# Supplementary Note: Stepwise Substitution of a Two-Helix Minibinder against a Nicotinamidase-Related Amidase

Target, a nicotinamidase-related amidase from Micromonosporaceae (possibly one domain of it): MARSYLGHVLPDRLDLKIEPTRTALLVVDMQNDFVHDDGYCAKAFGTAMVAGFQSVVAPIARLVAAARAAGVAVLYCRVVQHPDGSLASPVWLADNLRHGFEPLHCMRGTWGWEIVDELAPQPGDVVFEKLRRSAFVGTQLENLLRSRDIRSLVVTGVAGTGCVESTVRDAIERDYFTVVPADCIANNNAELTAACEPAFRALLAPEDWTTSDQVVAVWSGS

Starting minibinder, 64 residues: MSRRERRRKRREYLRSRIPSYAAFIAYAARALKKEKNPELRKQLAKLIERASKKLAKLIEELRR

The two are predicted to dock like this:
């Protein structure tokens, strides 16, 4: 049951928050260079590292299918680089290098920059690019959301303590209801993935830290 | 890297990706089996079809 407070209607259940016509599913950075066995991360850090990213591909694919079936907007963001360095900054480069990333991944137009085949965007989906962690920073995302009268986001993808977290925090600051299915976000290793839970539970209402099963149940009417 | 070494790495890649695609299809099939919503069933079936076509191409390449 939604309650009223100070002249506002406050949805307090998942089904009230992610009503299909006012909700977008955002798939963050599910690109070959991060996720694929033949991509940058697998080559640079080994296939054990990318196994966590790979584990969320199937549940995200199911969420995308459910979103399409229910008429929920599906948006993909991908990080992009250019070989001439024009999209980089000293802050961004230093941070990547500190984490062991030689930032040669996701060059525009390469296979590594493309979204993994299992999650391939379809006609009617939106694909946009970002240069930094948050999907809101320097992008068209908020314009795309406002044009569709969107008030809620379901955020998925990688990395949970990186681009996903930054995007979630920005969404909240822009007054979007923001929902995170725990089985649809992942980090570089199991320890970091487990560390997301307490941080997100502190940040999100109880119903907003959820699962793909629960989101699909709402959108499929079951 | 020699031509022989590139082919060996390609075959190693194929041997890892084929089971991954099979597991993905199995997941989608289990989801389809329990799903009652007709529009979602349709989307899951399309997902399986696309993944199956990709898997078949990988198997064909490995057999060469």
């Amino acid at each position: 049951m939604a309650r009223s407070y100070l002249g506002h209607v406050l949805p307090d259940r998942l089904d009230l928050k992610i009503e299909p016509t006012r909700t977008a599913l955002l798939v963050v950075d599910m690109q070959n260079d991060f996720v694929h066995d033949d991509g940058y991360c697998a080559k640079a850090f080994g296939t054990a590292m990318v196994a966590g990213f790979q584990s969320v591909v199937a549940p995200i694919a199911r969420l995308v299918a459910a979103a399409r079936a229910a008429g929920v907007a599906v948006l993909y963001c991908r990080v992009v680089q250019h070989p001439d360095g024009s999209l980089a900054s000293p802050v961004w480069l230093a941070d990547n290098l500190r984490h062991g990333f030689e930032p040669l991944h996701c060059m525009r137009g390469t296979w590594g920059w493309e979204i993994v085949d299992e999650l391939a965007p379809q006609p009617g989906d939106v694909v946009f690019e970002k240069l930094r962690r948050s999907a809101f920073v320097g992008t068209q995302l908020e314009n795309l959301l406002r044009s569709r009268d969107i008030r809620s986001l379901v955020v998925t993808g990688v990395a949970g303590t990186g681009c996903v977290e930054s995007t979630v925090r920005d969404a909240i600051e822009r007054d979007y209801f923001t929902v995170v299915p725990a089985d649809c976000i992942a980090n570089n290793n199991a320890e970091l993935t487990a560390a997301c839970e307490p941080a997100f539970r502190a940040l999100l209402a109880p119903e907003d830290w959820t699962t793909s099963d629960q989101v699909v149940a709402v959108w499929s009417g079951s | 890297m020699s031509r022989r070494e590139r082919r060996r790495k390609r075959r190693e890649y194929l041997r890892s990706r084929i089971p991954s695609y099979a597991a993905f299809i199995a997941y989608a099939a289990r989801a389809l089996k329990k799903e009652k919503n007709p529009e979602l069933r349709k989307q899951l079936a399309k997902l399986i079809e696309r993944a199956s076509k990709k898997l078949a191409k990988l198997i064909e390449e490995l057999r060469r």

All structures and binding outcomes in this note were computed; none was measured in an experiment.

The site on the target combined two kinds of surface. Its helices presented small alanines (Ala58, Ala61, Ala65, Ala66 and Ala69) flanked by Arg62 and Arg68. Its loops supplied His36 and the acids Asp37, Asp38, Asp117 and Glu118. In the starting model, binder helix 1 placed Phe24 and Tyr27 on the target helix and Tyr13, Ser16 and Arg17 near the loops. Binder helix 2 laid Leu40, Gln43 and Leu47 along the alanines, with Lys54 paired to Asp117. Each step below was compared with the best design so far, called the parent.

## Step 1

Glutamate was placed in place of Gln43, a binder helix 2 residue that touched target Ala65, Arg68 and Ala69. The substitution is predicted to improve binding, and it was carried forward. Glu43 kept the same three neighbors. The likely gain is charge: a negative side chain suits nearby Arg68 better than a neutral one.

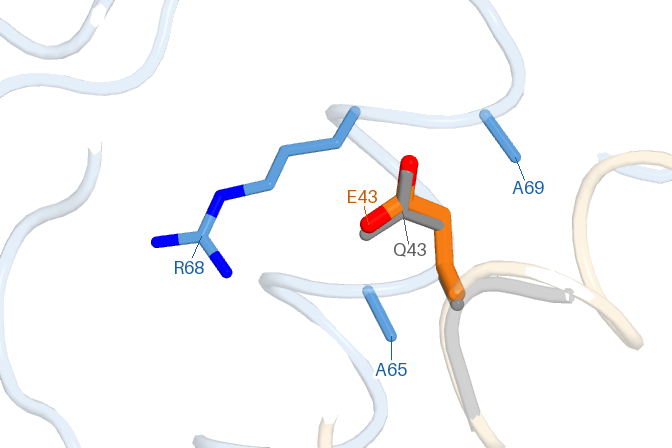
Close-up of glutamate (orange) in place of Gln43 (gray), with target residues Ala65, Arg68 and Ala69 in blue. The close-ups each come from a single predicted structure, whose polar contacts are dashed; a bond that most other predictions lack is treated as absent in the text.

## Step 2

Two helix 2 substitutions were combined: lysine in place of Leu40, which rested on target Ala65, Ala66 and Ala69, and aspartate in place of Glu43, beside Ala65, Arg68 and Ala69. Together they are predicted to impair binding severely, so the parent stayed. The model no longer placed the binder reliably, leaving no new contacts to read. A charged lysine probably fits poorly against alanines, though the pair cannot be separated.

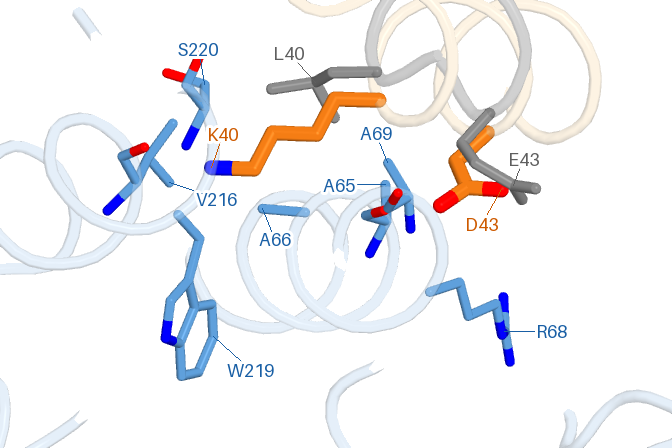
Lysine in place of Leu40 and aspartate in place of Glu43, laid onto the earlier pose, near target Ala65, Ala66, Arg68, Ala69, Val216, Trp219 and Ser220.

## Step 3

Leucine in place of Tyr27 altered a helix 1 residue that lay against target Ala58, Pro59 and Arg62. Valine in place of Leu40 shortened the side chain over Ala65, Ala66 and Ala69. Binding is predicted to be greatly impaired by the pair, which was dropped. No dependable placement emerged. Both changes reduced side-chain size, and lost contact area is a plausible cause, but neither can be blamed alone.

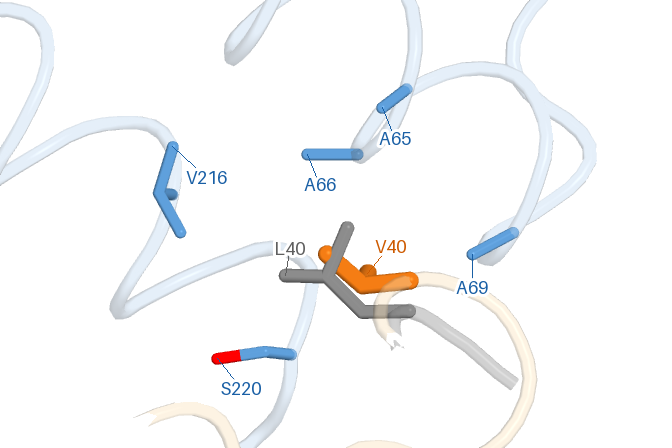
Valine in place of Leu40, laid onto the earlier pose, near target Ala65, Ala66, Ala69, Val216 and Ser220.

## Step 4

Valine was introduced in place of both Phe24 and Glu39. Phe24, on helix 1, contacted target Val57, Ala58, Ala61 and Glu118; Glu39, near the start of helix 2, touched only Ala69. The double substitution is predicted to impair binding by a wide margin, and the parent was kept. The binder's position became uncertain. Replacing a broad aromatic ring with a small side chain may have cost much of the hydrophobic contact, although the change at 39 came with it.

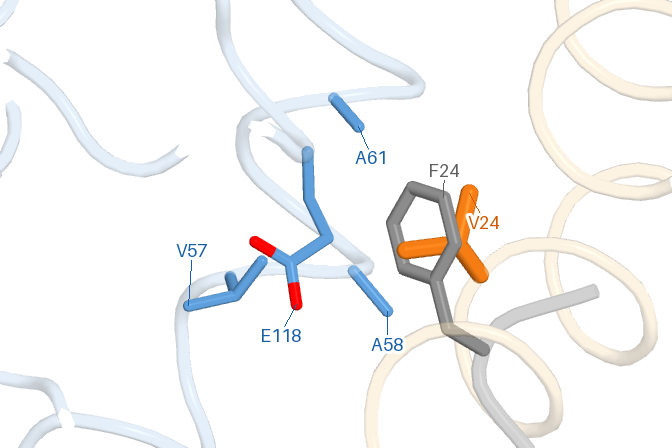
Valine in place of Phe24, with target Val57, Ala58, Ala61 and Glu118.

## Step 5

This step made one substitution, alanine in place of Arg17. That helix 1 arginine formed a salt bridge with target Glu118. Its removal alone is predicted to impair binding strongly, so Arg17 was retained. The model lost confidence in where the binder sat. Alanine carries no charge to pair with Glu118, which is the likeliest reason.

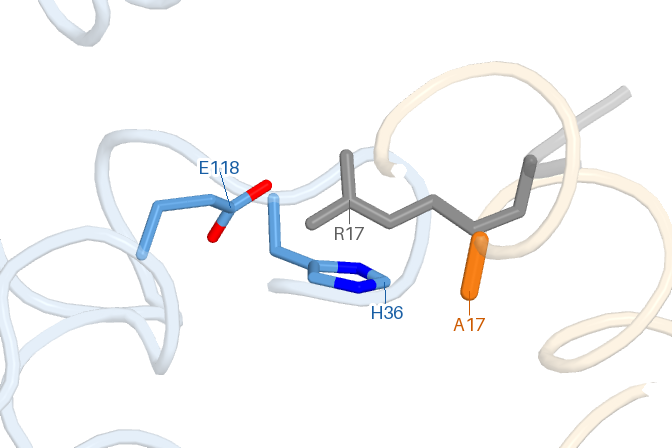
Alanine in place of Arg17, with target His36 and Glu118.

## Step 6

Arginine in place of Phe24 and threonine in place of Tyr27 changed neighboring parts of helix 1. The phenylalanine met target Val57, Ala58, Ala61 and Glu118, and the tyrosine met Ala58, Pro59 and Arg62. A large loss of binding is predicted, and neither substitution was kept. Again the complex could not be placed with confidence. Two aromatic rings were lost at once, which probably weakened the hydrophobic contact; their shares are unknown.

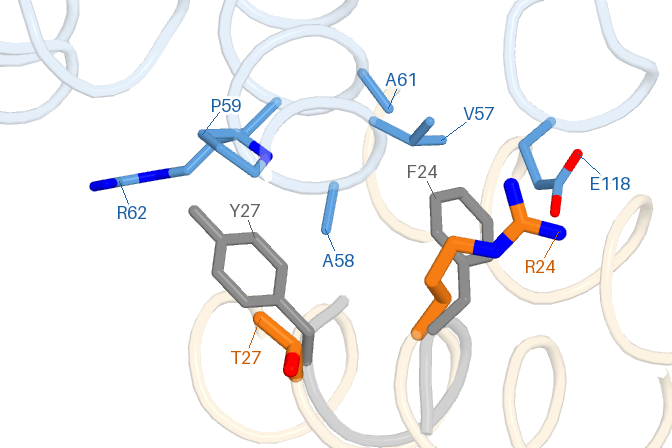
Arginine in place of Phe24 and threonine in place of Tyr27, laid onto the earlier pose, near target Val57, Ala58, Pro59, Ala61, Arg62 and Glu118.

## Step 7

On helix 2, methionine went in place of Leu40, which covered target Ala65, Ala66 and Ala69, and valine in place of Lys54, which formed a salt bridge with Asp117. The combination is predicted to impair binding greatly, and the parent stood. No trustworthy arrangement was left to inspect. Valine cannot pair with the charge of Asp117, a likely contributor, but the effect of methionine remains unresolved.

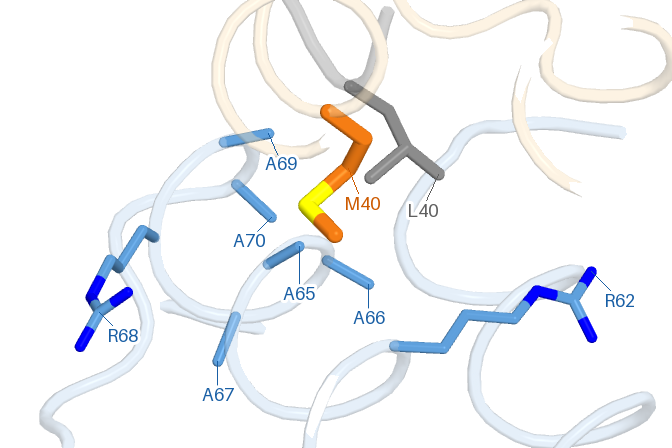
Methionine in place of Leu40, laid onto the earlier pose, near target Arg62, Ala65, Ala66, Ala67, Arg68, Ala69 and Ala70.

## Step 8

Isoleucine in place of Leu47 altered a helix 2 contact with target Ala61. Arginine in place of Lys57, farther along the helix, changed a residue with no steady target contact. The pair is predicted to impair binding, less drastically than the losses above, and was not adopted. Ile47 touched both Ala61 and Ala65, and Ser16 gained a hydrogen bond to Asp37, while Leu40 lost Ala69. These mixed changes do not clearly explain the decline.

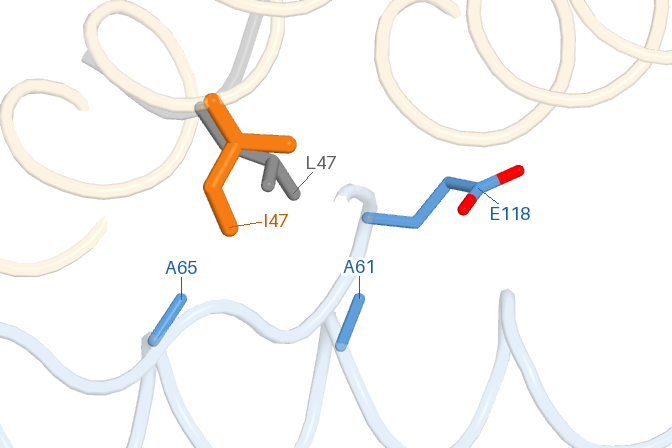
Isoleucine in place of Leu47, with target Ala61, Ala65 and Glu118.

## Step 9

Proline in place of Glu39 and aspartate in place of Glu43 both fell on helix 2. Glu39 touched target Ala69; Glu43 lay by Ala65, Arg68 and Ala69. Binding is predicted to suffer a large loss, and the parent remained unchanged. The binder could not be positioned dependably. Proline tends to disturb helices, a possible cause, while the shorter aspartate may also have mattered.

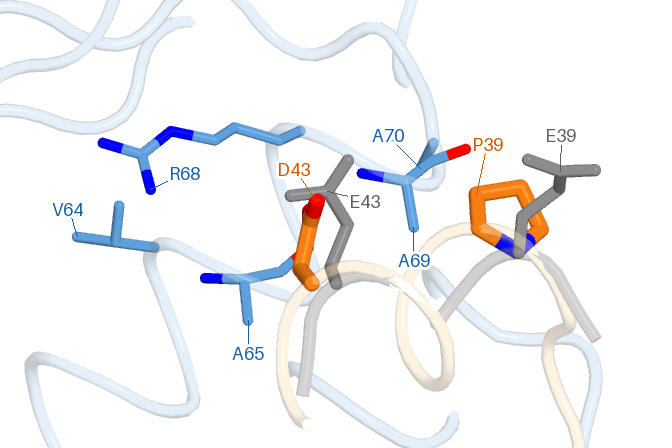
Aspartate in place of Glu43 and proline in place of Glu39, laid onto the earlier pose, near target Val64, Ala65, Arg68, Ala69 and Ala70.

## Step 10

Phenylalanine in place of Tyr13 and arginine in place of Ser16 changed the part of helix 1 facing the target's acidic loop. Tyr13 hydrogen-bonded to His36 and also touched Asp37 and Asp38; Ser16 made only marginal contact with Asp37. Together they are predicted to improve binding, and both entered the parent. Phe13 stayed against His36 and Asp38 without the hydrogen bond, while Arg16 formed a salt bridge with Asp38. That new charge pairing may account for the gain, though the substitutions were not tested apart.

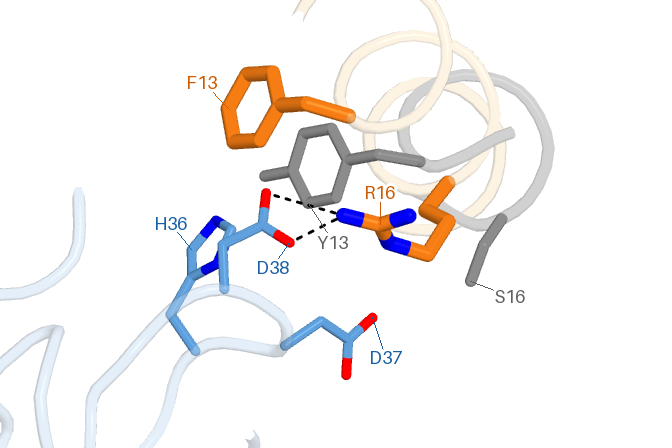
Phenylalanine in place of Tyr13 and arginine in place of Ser16, with target His36, Asp37 and Asp38.

## Step 11

Glutamate in place of Lys34, at a helix 1 position without steady target contact, accompanied lysine in place of Glu39, which touched target Ala69. The pair is predicted to improve binding and was carried forward. Lys39 still met Ala69, Glu34 remained free of steady contact, and the unchanged Tyr21 gained contact with Glu118. The contacts offer little explanation for the benefit.

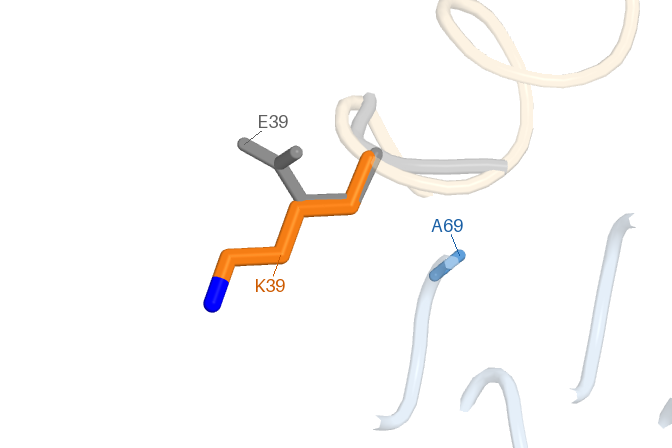
Lysine in place of Glu39, with target Ala69.

## Step 12

Lysine in place of Ser20 and leucine in place of Ala28 both altered helix 1 residues lacking steady target contact. Binding is predicted to improve, and both substitutions joined the parent. Lys20 formed a salt bridge with target Asp37 and a hydrogen bond to Gln54; Leu28 only grazed Arg62. The opposite charges of Lys20 and Asp37 suggest a reason, but leucine's share was not isolated.

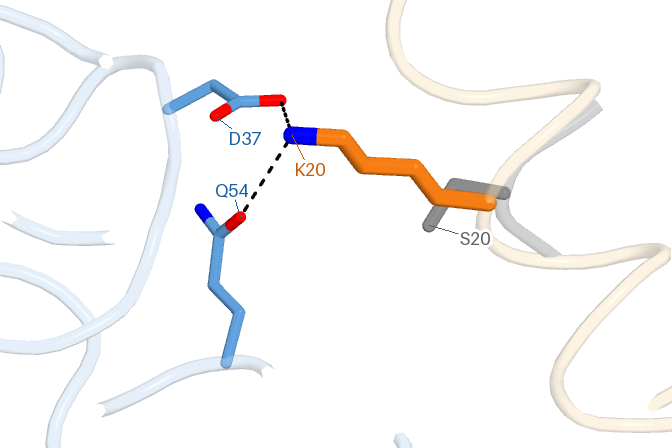
Lysine in place of Ser20, with target Asp37 and Gln54.

## Step 13

Methionine in place of Phe13 changed the contact with target His36 and Asp38. Asparagine in place of Glu35, in the loop between the binder helices, changed a slight contact with Val216 and Ser220. The pair is predicted to leave binding about the same, so the parent was kept. Met13 held both old neighbors, and Asn35 hydrogen-bonded to Ser220. Lys20 and Tyr27 gained contacts with Gln54 and Arg62, but Leu40 lost Ala69 and Arg50 lost Gln122. Gains and losses may have offset each other.

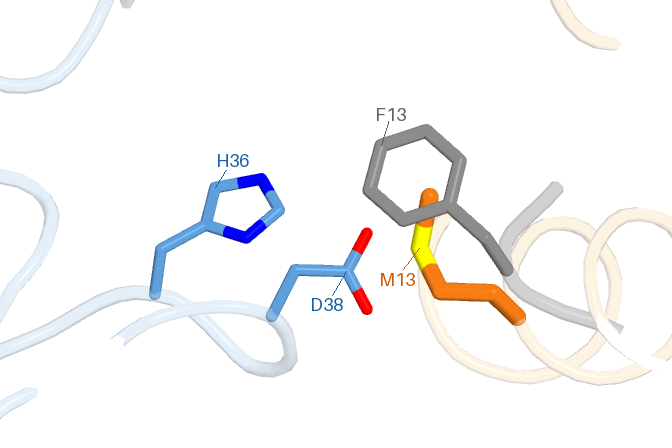
Methionine in place of Phe13, with target His36 and Asp38.

## Step 14

Asparagine in place of Phe13, beside target His36 and Asp38, was combined with glutamine in place of Tyr21, which contacted Glu118. Little change in binding is predicted, and the parent again stood. Asn13 hydrogen-bonded to Asp38, while Gln21 barely reached Glu118. Arg16 and Arg17 lost their salt bridges and Leu40 lost Ala69, whereas Lys54 gained a salt bridge with Glu118. New polar contacts may have compensated for those losses.

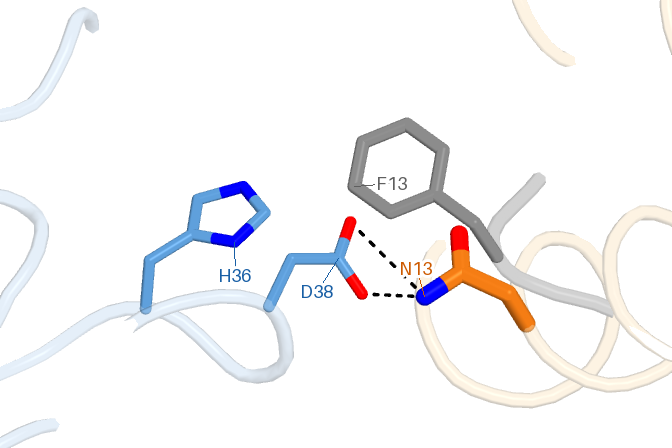
Asparagine in place of Phe13, with target His36 and Asp38.

## Step 15

Arginine in place of Lys39, which touched target Ala69, was paired with proline in place of Leu44, a helix 2 residue against Arg62 and Ala65. Together they are predicted to impair binding severely and were rejected. Arg39 had no steady contact, and Pro44 kept only Ala65. Leu40 lost Ala65 and Ala66 while gaining Ser220, and Asn37 lost Ser220. Proline probably disturbed helix 2, though arginine's part is unresolved.

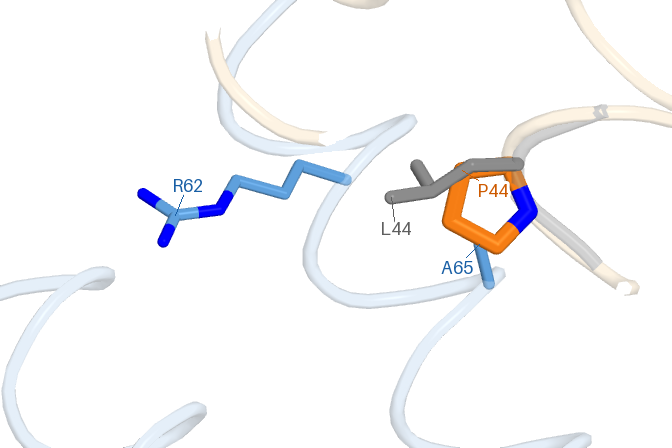
Proline in place of Leu44, with target Arg62 and Ala65.

## Final design

The best design was the parent formed at step 12, with seven substitutions: Phe13, Arg16, Lys20, Leu28, Glu34, Lys39 and Glu43. Its predicted binding is far better than that of the starting design, with a confidently modelled interface.

Final minibinder: MSRRERRRKRREFLRRRIPKYAAFIAYLARALKEEKNPKLRKELAKLIERASKKLAKLIEELRR

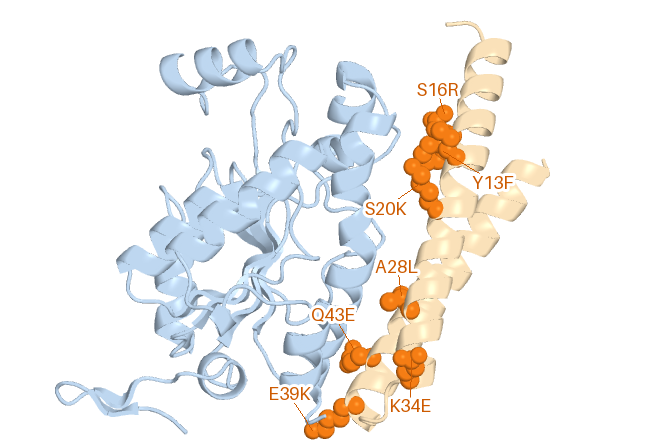
The whole final complex, target pale blue and binder pale orange, with side chains that differ from the start as orange spheres.

## What this target wants from a binder

The predictions favor hydrophobic side chains over the target's alanine-rich helix: Phe24, Tyr27, Leu40, Leu44 and Leu47. Every replacement tried there accompanied a predicted loss, though always within a pair, so no single residue's importance is settled. Polar or smaller substitutes at 24 and 27, and lysine at 40, are best avoided.

Around the acidic loops, positive charge is favored. Arg17 has the clearest support, since alanine alone was predicted to be very harmful, although step 14 lost its salt bridge without a net decline. Arg16 and Lys20 arrived with predicted gains, and Lys54 pairs with Asp117. Position 13 appears tolerant: phenylalanine, methionine and asparagine all remained compatible with predicted binding.

Near Arg68, glutamate at 43 is favored over glutamine; aspartate appeared only in failing pairs. Lysine suits position 39 in the best design, for reasons the contacts leave open. Proline within helix 2 is a poor prospect, having accompanied large predicted losses at both 39 and 44.